# Side-chain changes in a nanobody against an N-acetyltransferase domain-containing protein

The target was an N-acetyltransferase domain-containing protein from Gammaproteobacteria.

Target sequence: MTNKVIIRSAETRDIAAVLPLMHKLAEFEGYRHQFKVTASSLRTIIEQNNDTGIVVADSADAIVGYLAYYYLPFTYDLSPWLVIKELFVCANARNRGVGQALFAQARHLCASKGGHKIKWEVLTQNHNAQRFYQRCGAQLEDEWRIMSLRVPPA

Starting nanobody, numbered sequentially along the chain: QVKLQESGGGLVQPGESLTLSCAVSVRDFSRLYLGWYRQAPGKQREMVASIGMGGDTLYLDSVKGRFTVSRDNTKNTVKLQMNSLKPEDTAIYYCNASEKVDGEIVDYWGQGTQVTVSS

The two are predicted to dock like this:
Amino acid sequence: MTNKVIIRSAETRDIAAVLPLMHKLAEFEGYRHQFKVTASSLRTIIEQNNDTGIVVADSADAIVGYLAYYYLPFTYDLSPWLVIKELFVCANARNRGVGQALFAQARHLCASKGGHKIKWEVLTQNHNAQRFYQRCGAQLEDEWRIMSLRVPPA
Amino acid sequence: QVKLQESGGGLVQPGESLTLSCAVSVRDFSRLYLGWYRQAPGKQREMVASIGMGGDTLYLDSVKGRFTVSRDNTKNTVKLQMNSLKPEDTAIYYCNASEKVDGEIVDYWGQGTQVTVSS
Repeated sequence: MTNKVIIRSAETRDIAAVLPLMHKLAEFEGYRHQFKVTASSLRTIIEQNNDTGIVVADSADAIVGYLAYYYLPFTYDLSPWLVIKELFVCANARNRGVGQALFAQARHLCASKGGHKIKWEVLTQNHNAQRFYQRCGAQLEDEWRIMSLRVPPA
Repeated sequence: QVKLQESGGGLVQPGESLTLSCAVSVRDFSRLYLGWYRQAPGKQREMVASIGMGGDTLYLDSVKGRFTVSRDNTKNTVKLQMNSLKPEDTAIYYCNASEKVDGEIVDYWGQGTQVTVSS
């Protein structure tokens, strides 16, 4: 019997599996020194499960991916747009439709609140990921720039 | 191209210590994210301890204070010191290495070493 990957909302029992994936992503994406997520902070997010949430890809032997998201509280069309903040899929699970299944769940979550748009960021140099997202129906938006400003501590 | 070989498992009594070691065959060990996972029969594999490229560590809550992960970039080894072992620590322990290849994070696994803590 082939094990299916189950896409579901994270539960507190998943913290021990998800936190290492987040830490690993932070390490390889270069923001480890800013990474502040703890088991306690994940527990809060999972237990409240309202404007911020986590979806997991649950294989029988392991969590093989996750998607961390939040809803924009204000949009010009008054719909709740879903923002994917982090997406991780193990490379050996990529060709088994896990990424597509995580996106499908994000679509469901967005639609369930009356939203119609999902946004996320991808590295400009990561052409493989961009092609994958486009095959999943995403469009690359290049009319806007992301701007940031550092705010010093008070 | 990354090969991992664990050693140091065995049968011990509660309260005893074991040191697991993992020899990693790779061109650039310094670029690896390393960790130890365990799997008891009928349960999902869980991360026990991990250590990043800069030496930062992460531990499963139930082993904090009892287990210590370390890496030696000159010997290409990652070790897990396990103190105050309990029967619930009984599992197959796997060495894990991850690297970024062509924009993707790829995992490599050892064959595992059995740790049994008698009840």

Nothing was tested at the bench, so all structures and effects on binding are model predictions.

## The target's helical surface around Lys24 and Glu27

Round 1 changed the binder's Asp107 to Ala in CDR3, where the aspartate formed a salt bridge with the target's Lys24. Predicted affinity was lower than for the starting design, which remained the template. Ala107 made a backbone hydrogen bond to the target's Asn92, but this probably could not make up for leaving the lysine without an acidic partner.

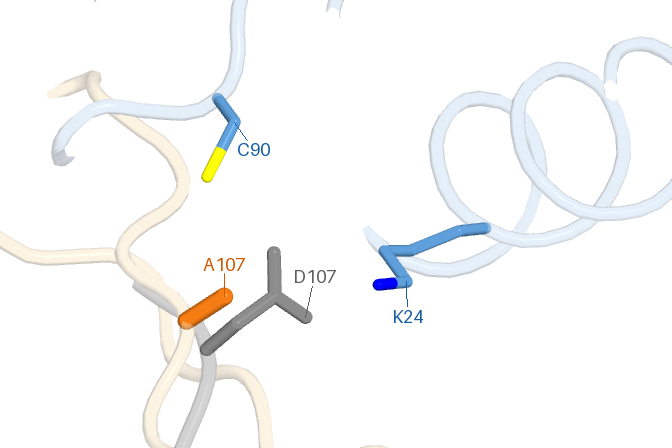
Asp107 to Ala is shown near the target's Lys24 and Cys90, with the old side chain gray, the new one orange and target residues blue. Dashes in these pictures mark polar contacts in a single prediction; the description keeps to bonds found in a majority of the models.

Round 2 changed Gly54 to His in CDR2, where the glycine only grazed the target's Glu27. The change was predicted to be neutral and was not kept. His54 hydrogen-bonded to the target's Glu27 and Arg32 and packed against the arginine. Meanwhile, the binder's Asp56 stopped packing on Arg32 and lay near the like-charged Glu27, so gains and losses may have cancelled.

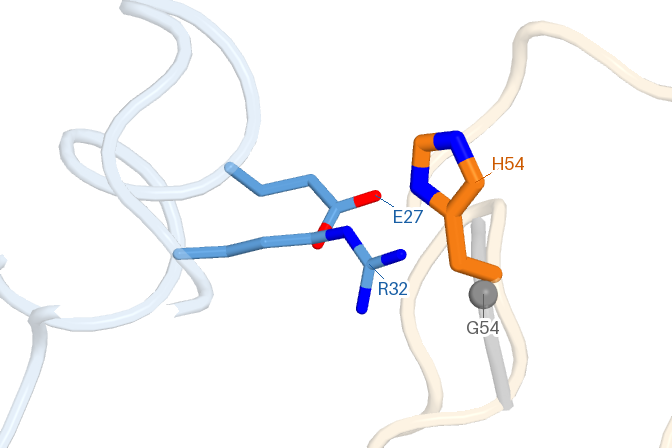
Gly54 to His is shown with the target's Glu27 and Arg32.

Round 3 combined Tyr33 to Pro in CDR1 with Ser98 to Thr in CDR3. Tyr33 hydrogen-bonded to the target's His23 and lay against His23, Lys24, Glu27 and Phe28, while Ser98 hydrogen-bonded to Lys24 and touched Phe28. The pair ranked far lower and was discarded. No reliable complex was predicted. Losing the central aromatic ring is a plausible cause, although the threonine's extra branch could also have contributed.

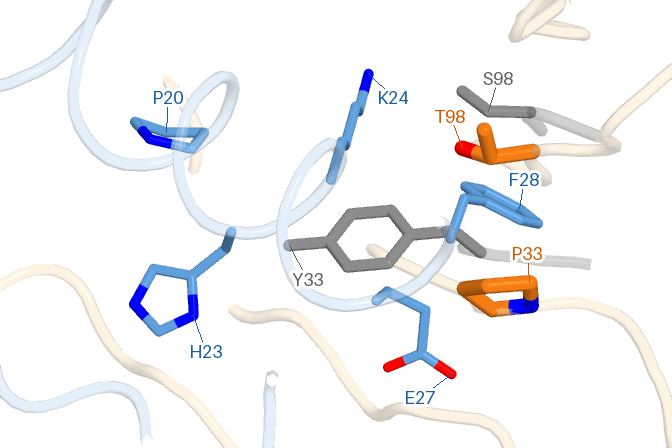
Tyr33 to Pro and Ser98 to Thr are shown with the target's His23, Lys24, Glu27 and Phe28.

## The target's Leu123 loop and its Glu27 to Arg32 stretch

Round 4 changed Gly103 to Tyr in CDR3, at a position in faint contact with the target's Asn126. Predicted affinity was higher, and the variant became the template. Tyr103 rested on the target's Leu123, Gln125 and Asn126. The ring probably helped by covering loop surface that glycine, with no side chain, could not reach.

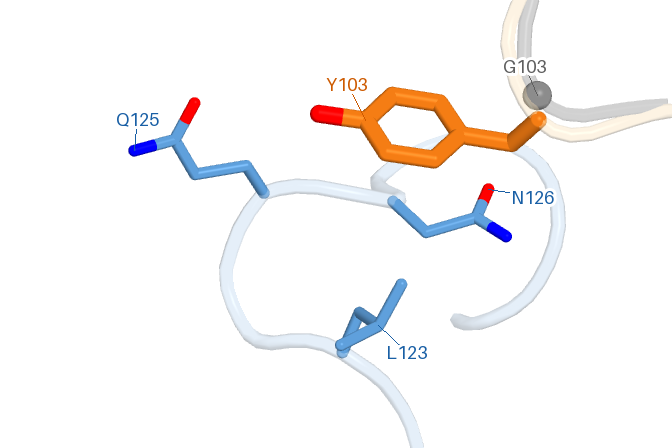
Gly103 to Tyr is shown with the target's Leu123, Gln125 and Asn126.

Round 5 changed Met53 to Arg in CDR2. The methionine packed against the target's Glu27 and Phe28, and its backbone hydrogen-bonded to Glu27. The change was predicted to be harmless but no improvement, so Met53 stayed. Arg53 preserved those contacts and added a salt bridge to Glu27 and a hydrogen bond to its backbone. The cost of stripping water from the charged groups may have offset their attraction.

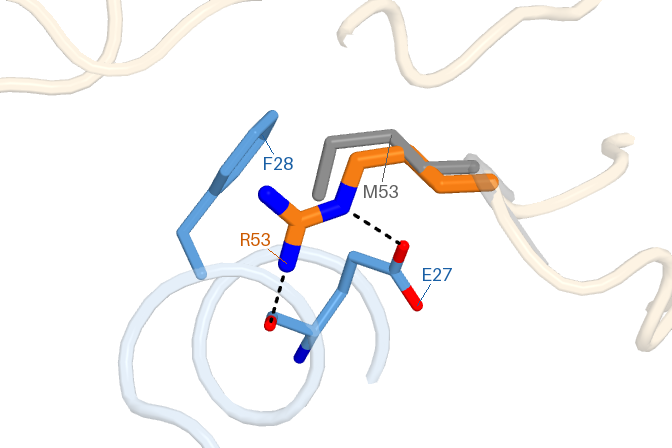
Met53 to Arg is shown with the target's Glu27 and Phe28.

Round 6 changed Lys100 to Val in CDR3. The lysine lay along the target's Phe28, hydrogen-bonded to its backbone and formed a salt bridge with Glu29. This variant ranked lower and was dropped. Val100 retained only the packing on Phe28, suggesting that the position benefited from both lysine's reach and its charged tip.

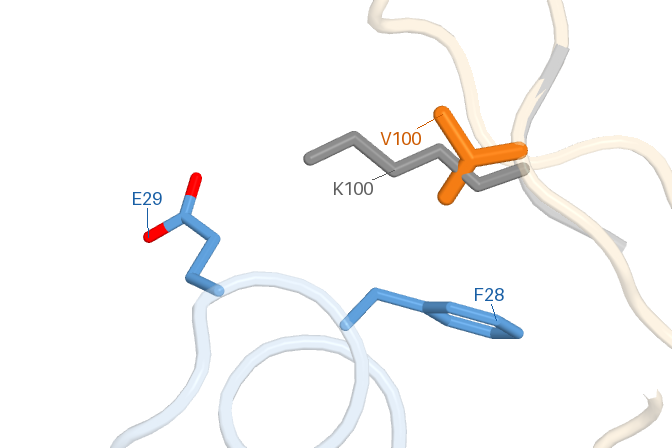
Lys100 to Val is shown with the target's Phe28 and Glu29.

Round 7 paired Gly52 to Arg with Met53 to Arg in CDR2. Gly52 scarcely reached the target's Glu27, while Met53 contacted Glu27 and Phe28. Together the changes were predicted to be deleterious, and neither was kept. Both arginines formed salt bridges with Glu27, and Arg52 also bonded to the target's His23 and the backbone of Arg32. However, Arg52 brought positive charge close to Arg32, the binder's Asp56 lost its salt bridge there, and its Leu58 left the target's Leu19. Because Arg53 alone had been neutral, Arg52 was the likelier cause.

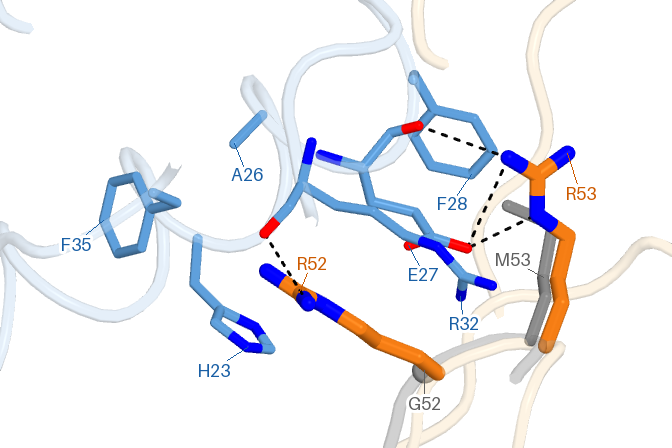
Gly52 to Arg and Met53 to Arg are shown with the target's His23, Glu27, Phe28 and Arg32.

## CDR3 beside the target's Lys24 and Ala91

Round 8 changed Ser98 to Asp, replacing a residue that hydrogen-bonded to the target's Lys24 and packed on Lys24 and Phe28. The variant ranked about level with the template and was not adopted. Asp98 formed a salt bridge with Lys24, and the binder's framework Tyr37 gained a hydrogen bond to it. The binder's Asp107 and Ile105 both lost hold of that lysine, which therefore seemed simply to have exchanged partners.

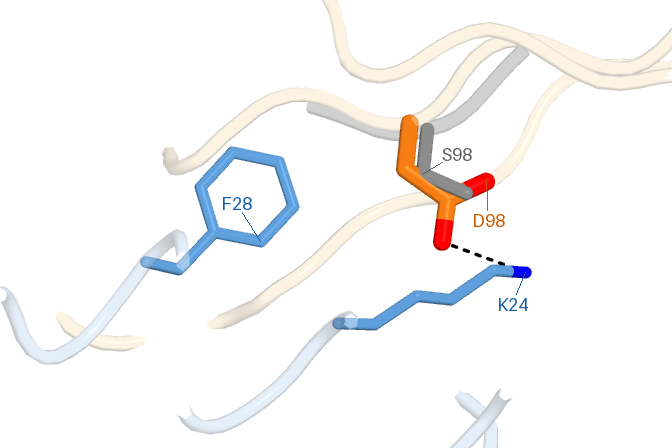
Ser98 to Asp is shown with the target's Lys24 and Phe28.

Round 9 made two CDR3 changes, Glu99 to Asp and Val106 to Met. The original residues had only marginal contact with the target's Phe28 and Ala91, respectively. Predicted affinity was essentially unchanged, and the template stood. Asp99 remained peripheral, Met106 packed against Ala91, and the binder's framework Gln44 gained a hydrogen bond to the backbone of the target's Ala60. These additions were apparently too small to matter.

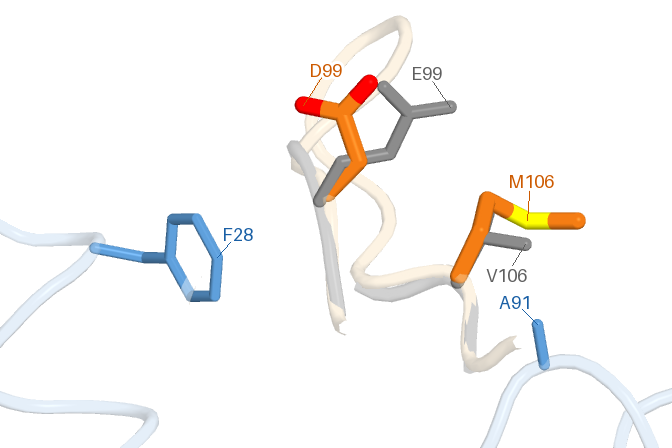
Glu99 to Asp and Val106 to Met are shown with the target's Phe28 and Ala91.

## CDR2 beside the target's His23 and Arg32

Round 10 combined Gly54 to Tyr with Leu58 to His. Gly54 brushed the target's Glu27, and Leu58 sat against its Leu19, Pro20 and His23. The pair was predicted to be beneficial, and both changes entered the template. Tyr54 packed against Glu27 and Arg32, while His58 touched only His23. The binder's Tyr33 lost contact with His23, and its Asp56 stopped packing on Arg32 and lay near Glu27. The new tyrosine ring may have outweighed these losses, but histidine at position 54 had brought no gain, and neither change was tried alone.

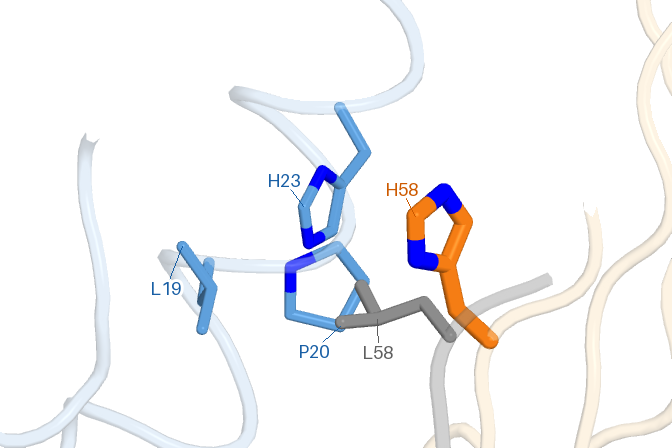
Leu58 to His is shown with the target's Leu19, Pro20 and His23.

Round 11 changed Asp56 to Pro in CDR2 and Glu99 to Phe in CDR3. Asp56 formed a salt bridge with the target's Arg32 while lying near Glu27, and Glu99 hardly met Phe28. The variant ranked lower and was set aside. Neither new residue made appreciable contact, although the binder's Tyr54 gained a backbone hydrogen bond to Glu27. The lost salt bridge or proline's constraint on the loop could explain the drop, but an effect of Phe99 could not be excluded.

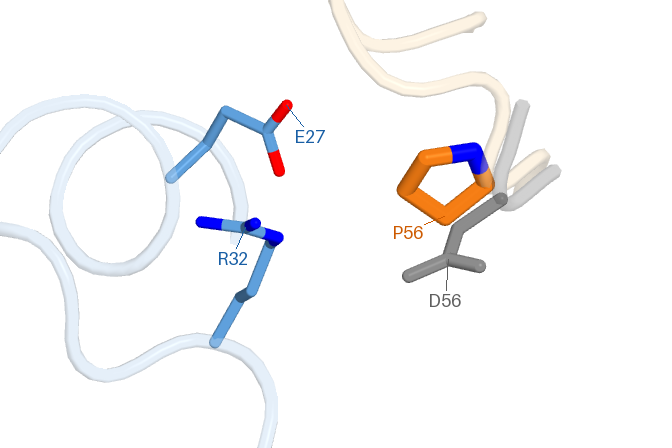
Asp56 to Pro is shown with the target's Glu27 and Arg32.

## The target's Phe28 and the surrounding loops

Round 12 made the CDR3 changes Ser98 to Tyr and Tyr103 to His. Ser98 was tucked against the target's Lys24 and Phe28, and Tyr103 covered its Leu123, Gln125 and Asn126. The combination was predicted to be very harmful and was rejected. The model could not place the nanobody with confidence. Tyrosine may have been too bulky for a site that accommodated serine and aspartate, though His103 may have shared the blame.

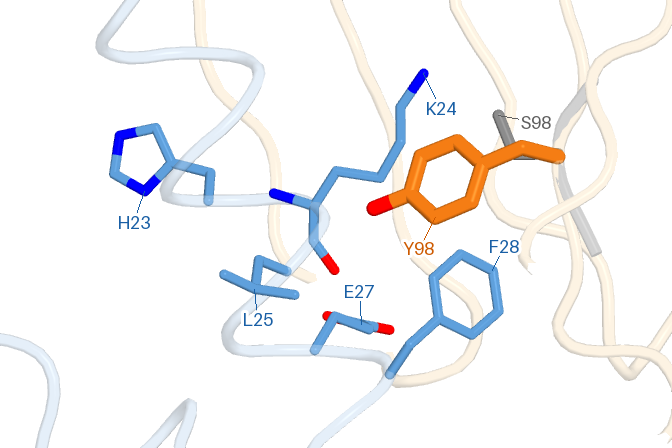
Ser98 to Tyr is shown near the target's Lys24 and Phe28, with the variant laid onto the earlier design's pose.

Round 13 changed Glu104 to Asp in CDR3, shortening a side chain that packed and formed a salt bridge with the target's Arg94. The predicted effect was neutral, so Glu104 was retained. Asp104 kept both interactions, and the binder's Tyr103 gained a hydrogen bond to the backbone of the target's Gln125. Either acid appeared able to reach the arginine.

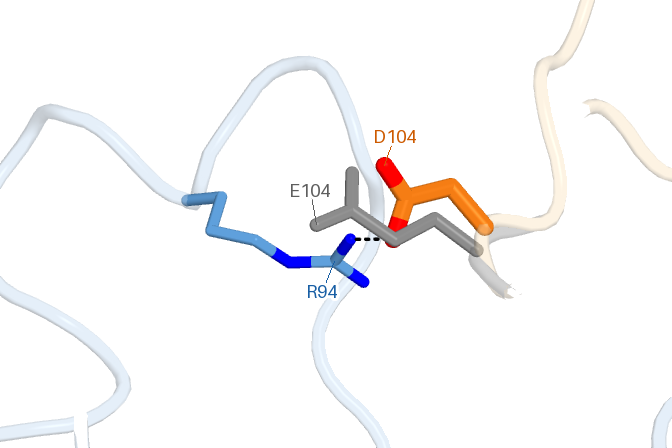
Glu104 to Asp is shown with the target's Arg94.

Round 14 combined Tyr103 to Phe with Ile105 to Leu in CDR3. Tyr103 lay on the target's Leu123, Gln125 and Asn126, and Ile105 nestled among its Lys24, Leu25, Phe28 and Phe88. Predicted affinity was lower, and the template was kept. Phe103 preserved the ring's contacts, whereas Leu105 no longer reached Leu25. In CDR2, Tyr54 gained a backbone hydrogen bond to the target's Glu27, and Asp56 moved away from it. A poorer fit of leucine in the hydrophobic patch is plausible, but removal of the tyrosine hydroxyl was not tested separately.

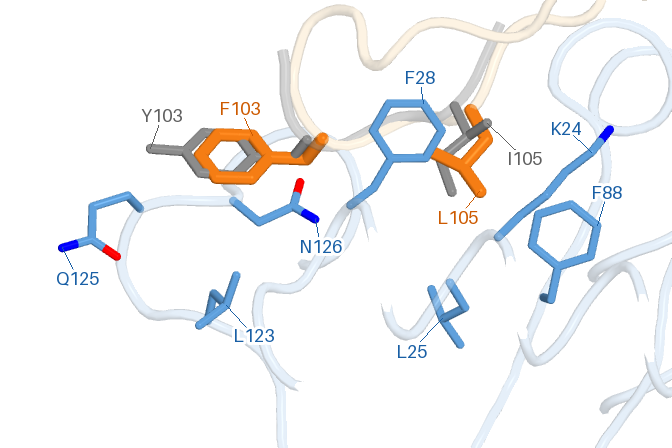
Tyr103 to Phe and Ile105 to Leu are shown with the target's Leu25, Phe28, Phe88, Leu123, Gln125 and Asn126.

Round 15 changed Tyr33 to Trp in CDR1 and Gly52 to Glu in CDR2. Tyr33 packed against the target's Lys24, Glu27 and Phe28, and Gly52 lay at the edge of Glu27. The variant ranked far lower and was abandoned. It yielded no dependable binding arrangement. The larger indole may have crowded the interface, or Glu52 may have lacked room and been repelled by Glu27.

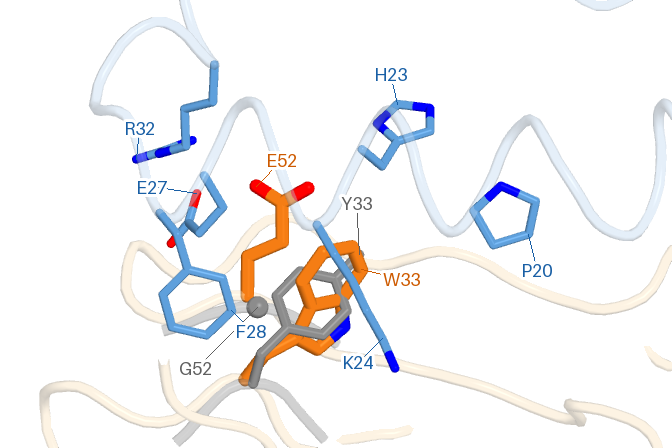
Tyr33 to Trp and Gly52 to Glu are shown with the target's Lys24, Glu27, Phe28 and Arg32.

Round 16 paired Thr57 to Ile in CDR2 with Ser98 to Asp in CDR3. Thr57 had no persistent contact with the target, while Ser98 hydrogen-bonded to its Lys24 and touched Phe28. The pair ranked higher and became the template. Asp98 again took over the Lys24 salt bridge, with the binder's Tyr37 bonding to the lysine and Ile105 moving off it. This time the binder's Asp107 found a new partner, hydrogen-bonding to the target's Asn92, which may have helped. Ile57 stayed clear of the target, so contacts did not explain any part it played. Asp98 alone had been neutral on an earlier template, and neither change could be given the credit.

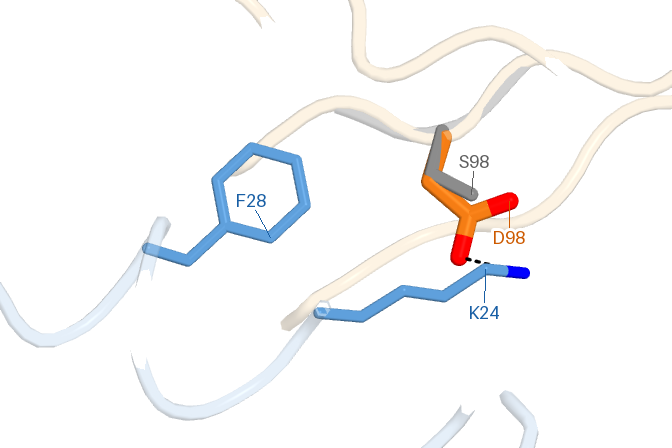
Ser98 to Asp is shown with the target's Lys24 and Phe28.

## The interface as a whole

The best design carried Gly54 to Tyr, Thr57 to Ile, Leu58 to His, Ser98 to Asp and Gly103 to Tyr. It ranked far higher than the starting nanobody, and its interface was predicted with confidence.

Final sequence: QVKLQESGGGLVQPGESLTLSCAVSVRDFSRLYLGWYRQAPGKQREMVASIGMYGDIHYLDSVKGRFTVSRDNTKNTVKLQMNSLKPEDTAIYYCNADEKVDYEIVDYWGQGTQVTVSS

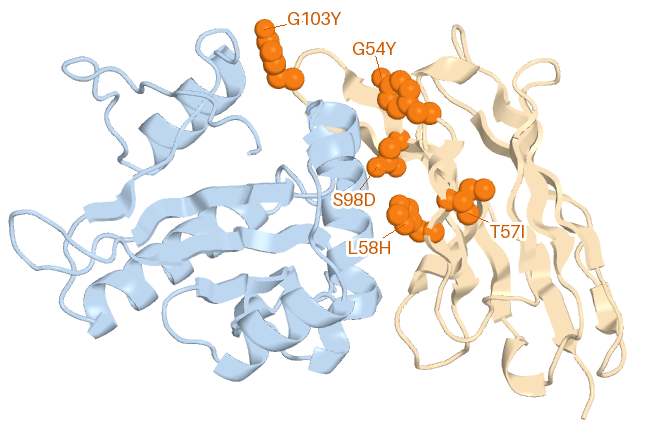
The final complex is shown with the target pale blue, the binder pale orange and the side chains that differ from the start as orange spheres.

The predictions favored a binder that covered the target's helical surface around Lys24, Glu27 and Phe28 with Tyr33, a long side chain at 53 and the hydrophobic Ile105. An aromatic ring at binder position 103, preferably tyrosine, extended the interface onto the target's Leu123 loop and was the only gain traced to a single change. Tyr54 with His58 was favored as a pair, as was Ile57 with Asp98. The binder's framework Gln44 and Arg45, never varied, held the target's Asp58 to Asp61 segment.

The favored designs also matched the target's charges: an acid at binder position 98 or 107 for Lys24, Lys100 for Glu29, Asp56 for Arg32, and either acid at 104 for Arg94. Additional salt bridges to Glu27 brought no predicted gain. The predictions argued against removing the existing charge partners without a replacement and against large charged residues at 52. With less certainty, since these changes came in pairs, they also argued against replacing Tyr33 or Ile105, adding bulk at 98, or placing proline at 56.